# Fitting a minibinder to an acyl carrier protein

Target, an acyl carrier protein from a Bacillota bacterium: MAGTKGKADEVFAKVKEIIIREARVDEASVTPDATMNDLYADSATRMSIGDELDREFELGILDVDLAEDTTVQDIVDFIMEQLGESE

Starting minibinder, 71 residues long: SRAARELQAYLERVRRRYPDSPEMHRLYDMVMRHIADAEGAPASQIREMFRLAERKVREIERARARRRRSQ

The target site follows a helix from Ser43 to Arg55, with hydrophobic Met47 among polar and charged neighbours. Target loops add Asp42 on one side and Ile61, Leu62, Asp63 and Asp65 on the other. The binder faces this largely acidic surface with its second and third helices.

All structures and outcomes here are computed predictions, and none is a laboratory measurement. Each design is made from the best one so far, the incumbent, and compared with it. Edits are always to the binder.

## Around target Ser43 and the binder's periphery

What happens when Gln45 changes to Leu?

Prediction: The edit is expected to weaken binding. Gln45, on helix 3, rests against target Asp42 and hydrogen-bonds to the backbone of target Ser43. Leucine's side chain cannot make that bond, a plausible cause, though the edited binder cannot be placed reliably enough to tell. The starting design remains the incumbent.

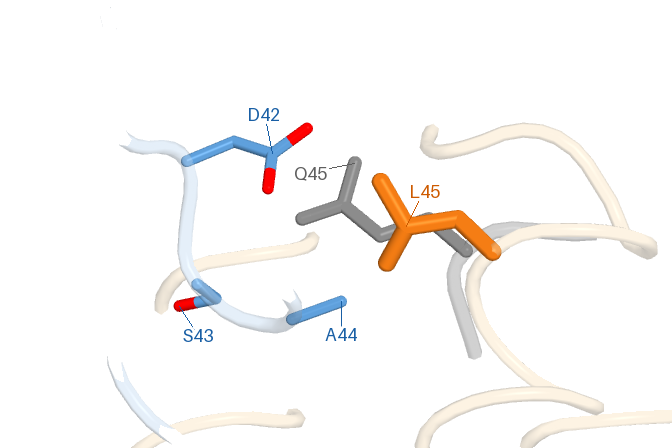
Gln45 to Leu, with the old side chain in gray, the new one in orange, and target Asp42, Ser43 and Ala44 in blue. The close-ups each come from a single predicted structure, whose polar contacts are dashed; the text goes by what most predictions agree on, which may be fewer bonds.

How does Asp37 to Ser fare?

Prediction: This edit is predicted to be tolerated, with no clear gain. On helix 2, Asp37 forms a salt bridge with target Arg46, whereas serine hydrogen-bonds to target Ser43 and Arg46. One polar arrangement seems to compensate for the other here, and the incumbent keeps Asp37.

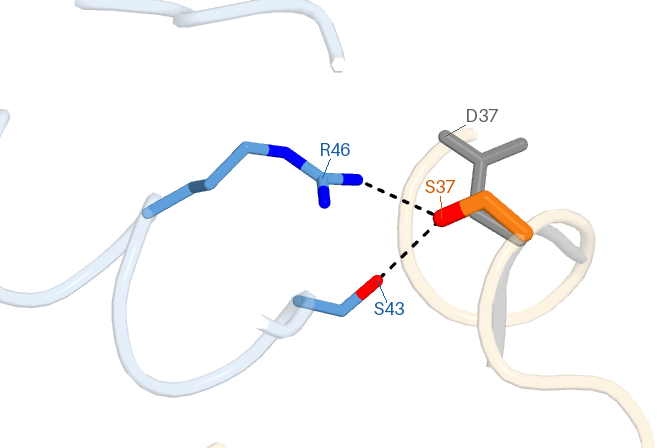
Asp37 to Ser beside target Ser43 and Arg46.

What does Met32 to Gln do?

Prediction: Binding is expected to stay about the same. Neither side chain at this helix 2 position keeps a steady contact with the target, which probably explains why the added polarity matters little. The edit is not carried forward.

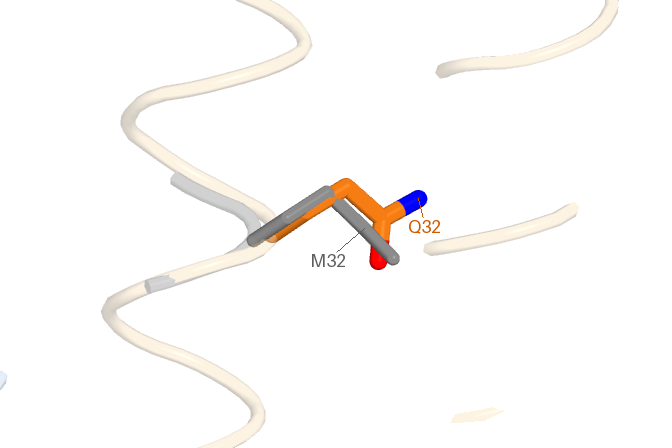
Met32 to Gln, with no target residue near enough to be drawn.

What about Arg26 to Gln together with Gln45 to Glu?

Prediction: The pair is predicted to strengthen binding, and this design becomes the incumbent. On helix 2, Arg26 gives up its salt bridge with target Asp63, and Gln26 only grazes target Ile61 and Asp63. Glu45 keeps the hydrogen bond to the target backbone at Ser43 and adds one at Ala44.

Backbone NH groups at the start of a helix suit a carboxylate, which may outweigh the like charge of nearby target Asp42. Elsewhere, binder Met30 and Met49 lose some packing, and binder Lys56 loses its bond to the backbone of target Leu62. Since the edits arrive together, neither can take the credit alone.

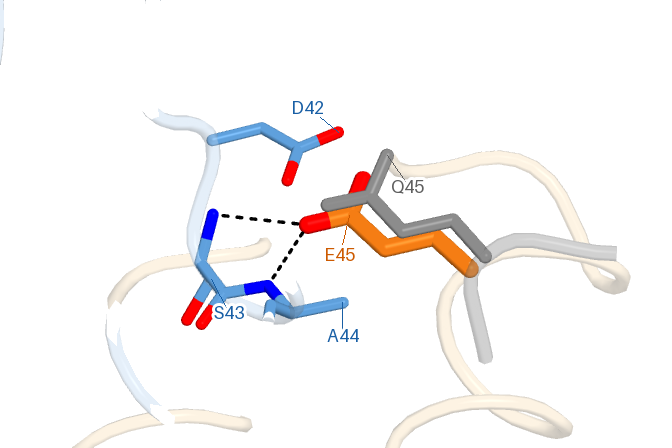
Gln45 to Glu beside target Asp42, Ser43 and Ala44.

## Helix 2 and the target loop

What follows from Glu23 to Arg with Glu48 to Asp?

Prediction: These edits are expected to hurt. Glu23, on helix 2, brushes target Ile61, while Glu48, on helix 3, lies against target Ala44. One edit reverses a charge and the other shortens a side chain, but without a dependable model of the new complex the cause stays open. Neither is kept.

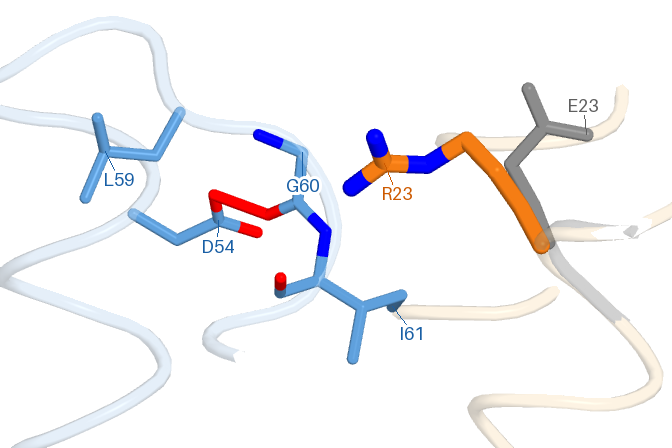
Glu23 to Arg, overlaid on the incumbent's pose, with target Asp54, Leu59, Gly60 and Ile61.

How does the complex respond to Arg33 to Tyr?

Prediction: The edit is predicted to destabilize the complex. Arg33 reaches from helix 2 to form a salt bridge with target Asp65, which neutral tyrosine cannot replace. The lost charge may be responsible, although the new binding arrangement is uncertain. Arg33 stays.

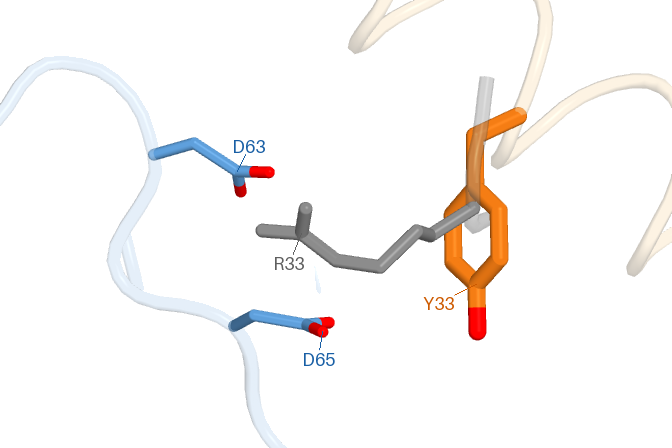
Arg33 to Tyr near target Asp63 and Asp65.

What is the effect of Met30 to Arg?

Prediction: Binding is predicted to improve, and Arg30 joins the incumbent. From helix 2, Met30 only skims target Met47, Leu62 and Asp65. Arginine packs against target Leu62 and Asp65, forms a salt bridge with the latter, and hydrogen-bonds to the target backbone at Leu62 and Val64.

A long, positive hydrogen-bond donor seems well matched to a loop offering carboxylates and backbone carbonyls. Meanwhile, binder Arg55 switches from target Asp51 to Glu52, and binder Glu59 no longer sits close to the like charge of target Asp51.

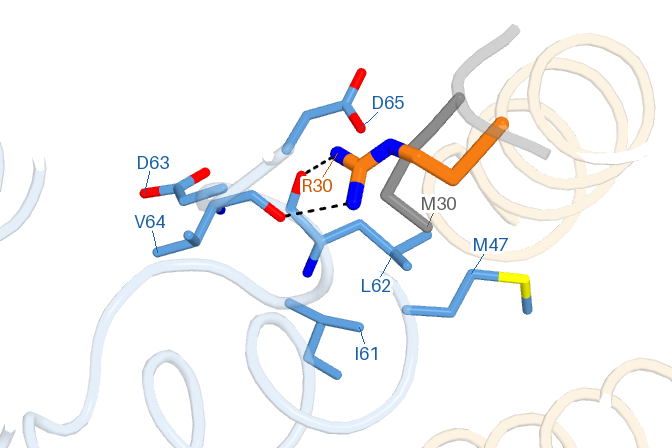
Met30 to Arg with target Met47 and the loop from Ile61 to Asp65.

## Along the target helix, from Arg46 to Asp54

With Arg30 in place, what does Asp37 to Ser do?

Prediction: Here the edit is expected to impair binding. Asp37 makes only faint contact with target Ser43 and Arg46 in this incumbent, and serine hydrogen-bonds to both, so the local contacts do not explain the result. Farther off, binder His34 loses its hydrogen bond to target Asp65, while binder Arg55 regains its salt bridge with target Asp51. The incumbent stands.

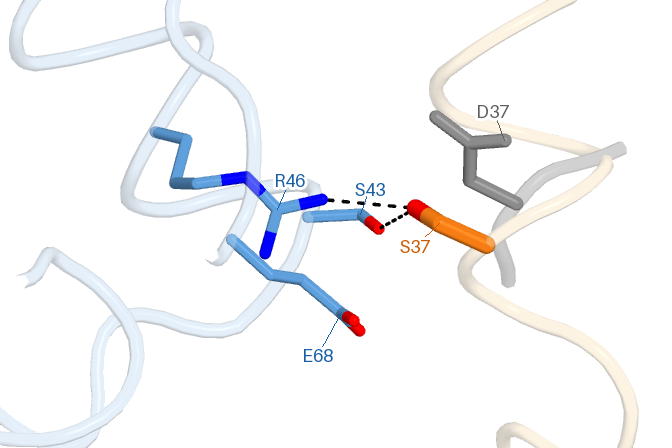
Asp37 to Ser with target Ser43, Arg46 and Glu68.

How does Lys56 to Tyr turn out?

Prediction: It is predicted to be highly damaging. Lys56, on helix 3, packs against target Asp51 and Leu62 and pairs its charge with that aspartate. Tyrosine keeps the packing and also reaches target Ile61, but forfeits the salt bridge. Binder His34 also loses hydrogen bonds to target Ser43 and Asp65.

Extra packing seems a poor substitute for positive charge here, even though binder Arg55 picks up target Asp51. Lys56 is retained.

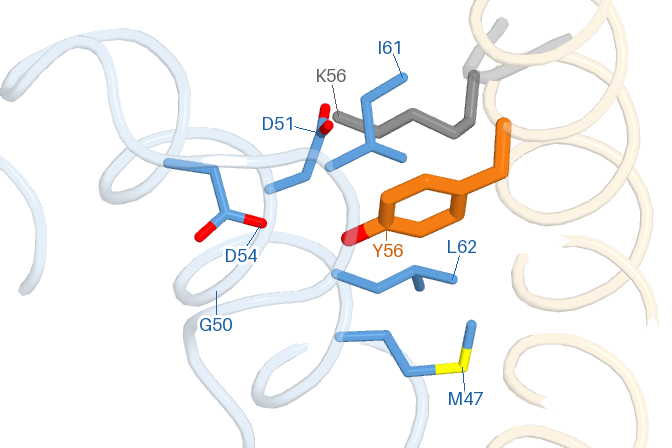
Lys56 to Tyr among target residues including Asp51, Asp54, Ile61 and Leu62.

What comes of Leu27 to Tyr?

Prediction: This edit is predicted to strengthen binding greatly, making the design the new incumbent. Leu27, on helix 2, leans on target Leu62. Tyrosine instead packs against target Asp51 and Ile61 and hydrogen-bonds to the aspartate. A ring tipped with a hydroxyl plausibly suits this boundary between hydrophobic and acidic surface.

The neighbours adjust too. Binder Gln26 settles against target Ile61, and binder Arg30 gains packing with target Gly50 and a salt bridge with target Asp54. These gains apparently outweigh the contacts lost with target Asp65 and Ser43.

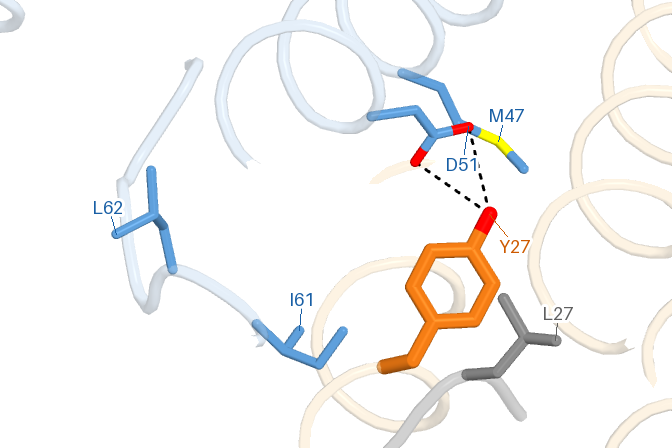
Leu27 to Tyr with target Met47, Asp51, Ile61 and Leu62.

With Tyr27 in place, what does Asp37 to Ser do?

Prediction: The exchange is expected to make little difference to binding. A salt bridge with target Arg46 gives way to hydrogen bonds with target Ser43 and Arg46, and binder Arg55 loses its pairing with target Glu52. Serine offers no predicted advantage in any of these backgrounds, and Asp37 stays.

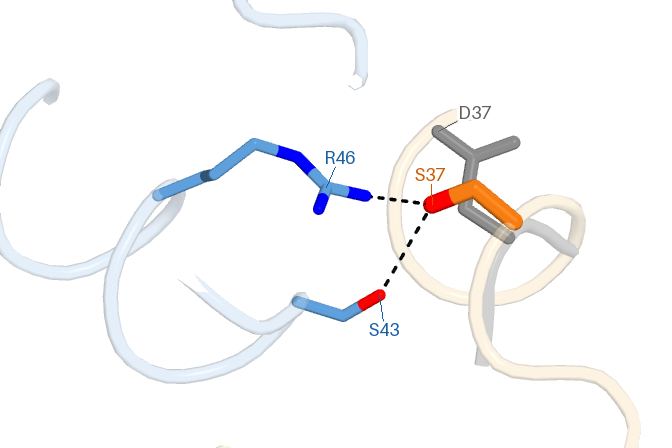
Asp37 to Ser next to target Ser43 and Arg46.

What happens with Tyr27 to Ser?

Prediction: Binding is predicted to weaken sharply. Serine has no lasting target contact, so the hydrogen bond to target Asp51 and the packing on target Asp51 and Ile61 disappear. Binder Gln26 loses its packing too, and binder Arg30 shifts from target Gly50 and Asp54 toward target Met47 and Asp63. A hydroxyl apparently needs the ring's reach and bulk to be useful here. The incumbent keeps Tyr27.

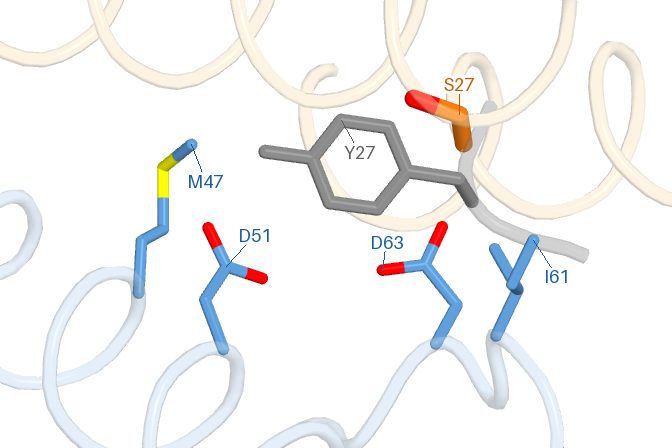
Tyr27 to Ser with target Met47, Asp51, Ile61 and Asp63.

## Across the site, from target Ile61 to Arg46

How do Glu23 to Trp and Asp37 to Glu fare together?

Prediction: The combination is expected to hurt badly, and it is dropped. Glu23 packs against target Ile61 in the incumbent, yet the larger tryptophan hardly meets it. Glu37 preserves the salt bridge with target Arg46. Elsewhere, binder Tyr27 loses its hydrogen bond to target Asp51, and both it and binder Gln26 stop packing on target Ile61. Either larger side chain might displace helix 2, but their effects cannot be separated.

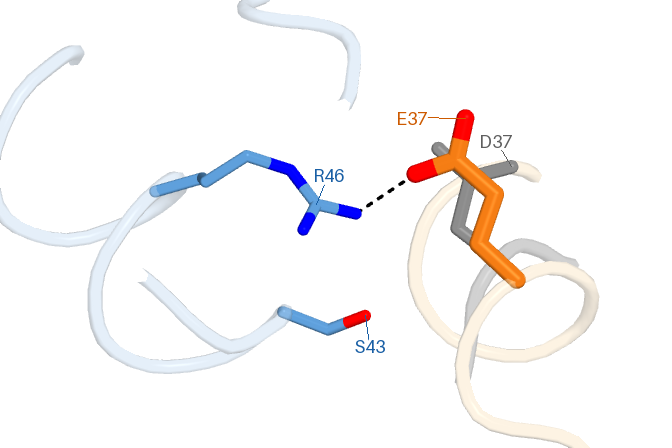
Asp37 to Glu beside target Ser43 and Arg46.

What about Gln26 to Asn with Lys56 to Ile?

Prediction: Together they are predicted to destabilize the complex severely. In the incumbent, Gln26 touches target Ile61, while Lys56 lies against target Asp51 and Asp54, its salt bridge now with the latter. Asparagine has less reach, and isoleucine has no charge. The lost charge would echo the Tyr56 design, but no trustworthy pose emerges and either edit could contribute. The incumbent is unchanged.

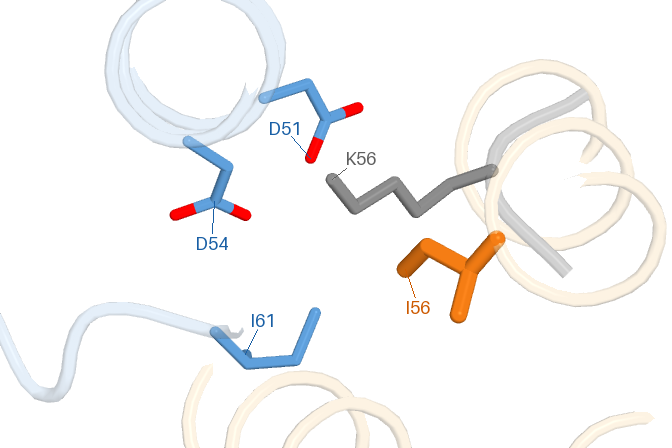
Lys56 to Ile, overlaid on the incumbent's pose, with target Asp51, Asp54 and Ile61.

What results from Val31 to Trp with Asp37 to Gly?

Prediction: This pair is predicted to impair binding greatly. At position 31 on helix 2, both valine and tryptophan rest on target Met47, so the added bulk finds no new partner. Gly37 loses the salt bridge with target Arg46 and only brushes target Ser43. Binder Tyr27 again loses its bond to target Asp51, and binder Arg30 shifts toward target Asp63 and Asp65. Crowding by tryptophan or a helix loosened by glycine could be responsible, and neither edit is kept.

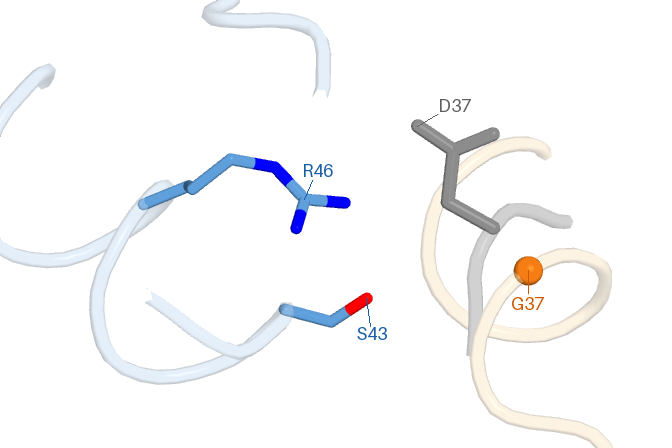
Asp37 to Gly near target Ser43 and Arg46.

## Helix 3 and the start of the target helix

What does Glu45 to Lys do?

Prediction: The charge reversal is expected to be very damaging. Lysine forms a salt bridge with target Asp42, replacing a close approach of like charges, but gives up the hydrogen bonds to the target backbone at Ser43 and Ala44. Across the interface, binder Tyr27 also loses its bond to target Asp51 and its packing on target Ile61.

Glutamine and glutamate side chains can accept hydrogen bonds from backbone NH groups, whereas those of leucine and lysine cannot. This suggests that capping the target helix matters more than complementing the nearest charge. Glu45 remains.

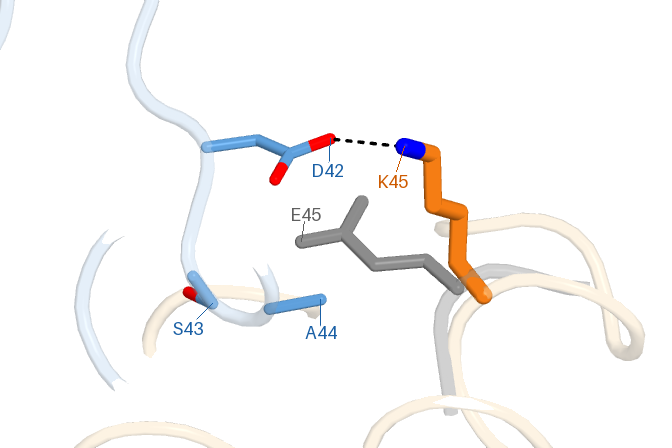
Glu45 to Lys beside target Asp42, Ser43 and Ala44.

How does Glu45 to Arg fare alongside Lys56 to Leu?

Prediction: Much weaker binding is expected, and the incumbent holds. Arginine cannot accept the bonds that Glu45 takes from the target backbone at Ser43 and Ala44, and leucine cannot form the salt bridge with target Asp54. Both losses would fit earlier designs, but this binder's placement is uncertain and the blame cannot be divided.

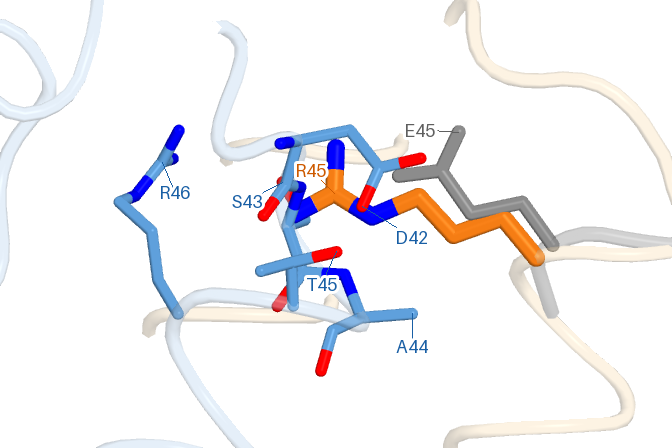
Glu45 to Arg, overlaid on the incumbent's pose, with target Asp42 through Arg46.

What is the effect of Met49 to Tyr?

Prediction: The edit is predicted to destabilize the complex strongly. Met49, on helix 3, nestles against target Ser43, Ala44 and Met47. A rigid ring may not fit where flexible methionine does, though there is no reliable bound structure to confirm this. Met49 is kept.

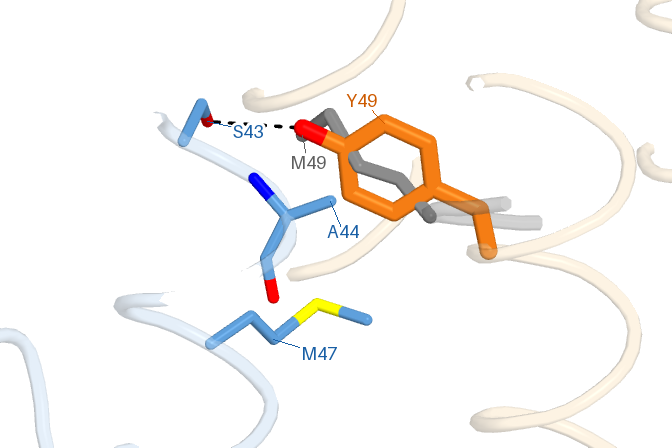
Met49 to Tyr with target Ser43, Ala44 and Met47.

## The whole interface

The best design overall is: SRAARELQAYLERVRRRYPDSPEMHQYYDRVMRHIADAEGAPASEIREMFRLAERKVREIERARARRRRSQ

It carries Arg26 to Gln, Leu27 to Tyr, Met30 to Arg and Gln45 to Glu. It is predicted to bind far better than the starting design, and its interface is modelled with confidence.

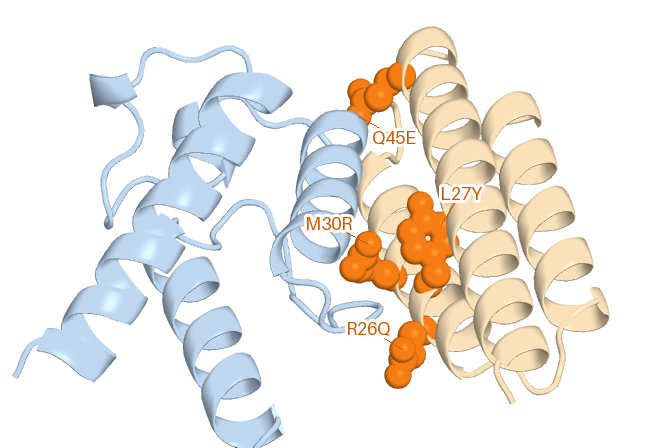
The final complex, with the target in pale blue, the binder in pale orange and the side chains that differ from the start as orange spheres.

On binder helix 2, the predictions favor tyrosine at position 27, spanning target Asp51 and Ile61, and arginine at 30, engaging target Asp51, Asp54 and the Leu62 backbone. They prefer arginine to tyrosine at 33, where it ends up paired with target Asp63. Binder Asp37 pairs with target Arg46, and serine there is at best neutral.

On binder helix 3, they favor a hydrogen-bond acceptor such as glutamate at 45 for the start of the target helix, flexible methionine at 49 against target Met47, and positively charged lysine at 56 beside target Asp51 and Asp54.

They argue against a small side chain at 27, an aromatic ring at 49, a neutral residue at 56, and leucine or a positive charge at 45. Overall, the predictions favor positive side chains for this target's acidic face, provided they do not cost the hydrogen bonds to its backbone.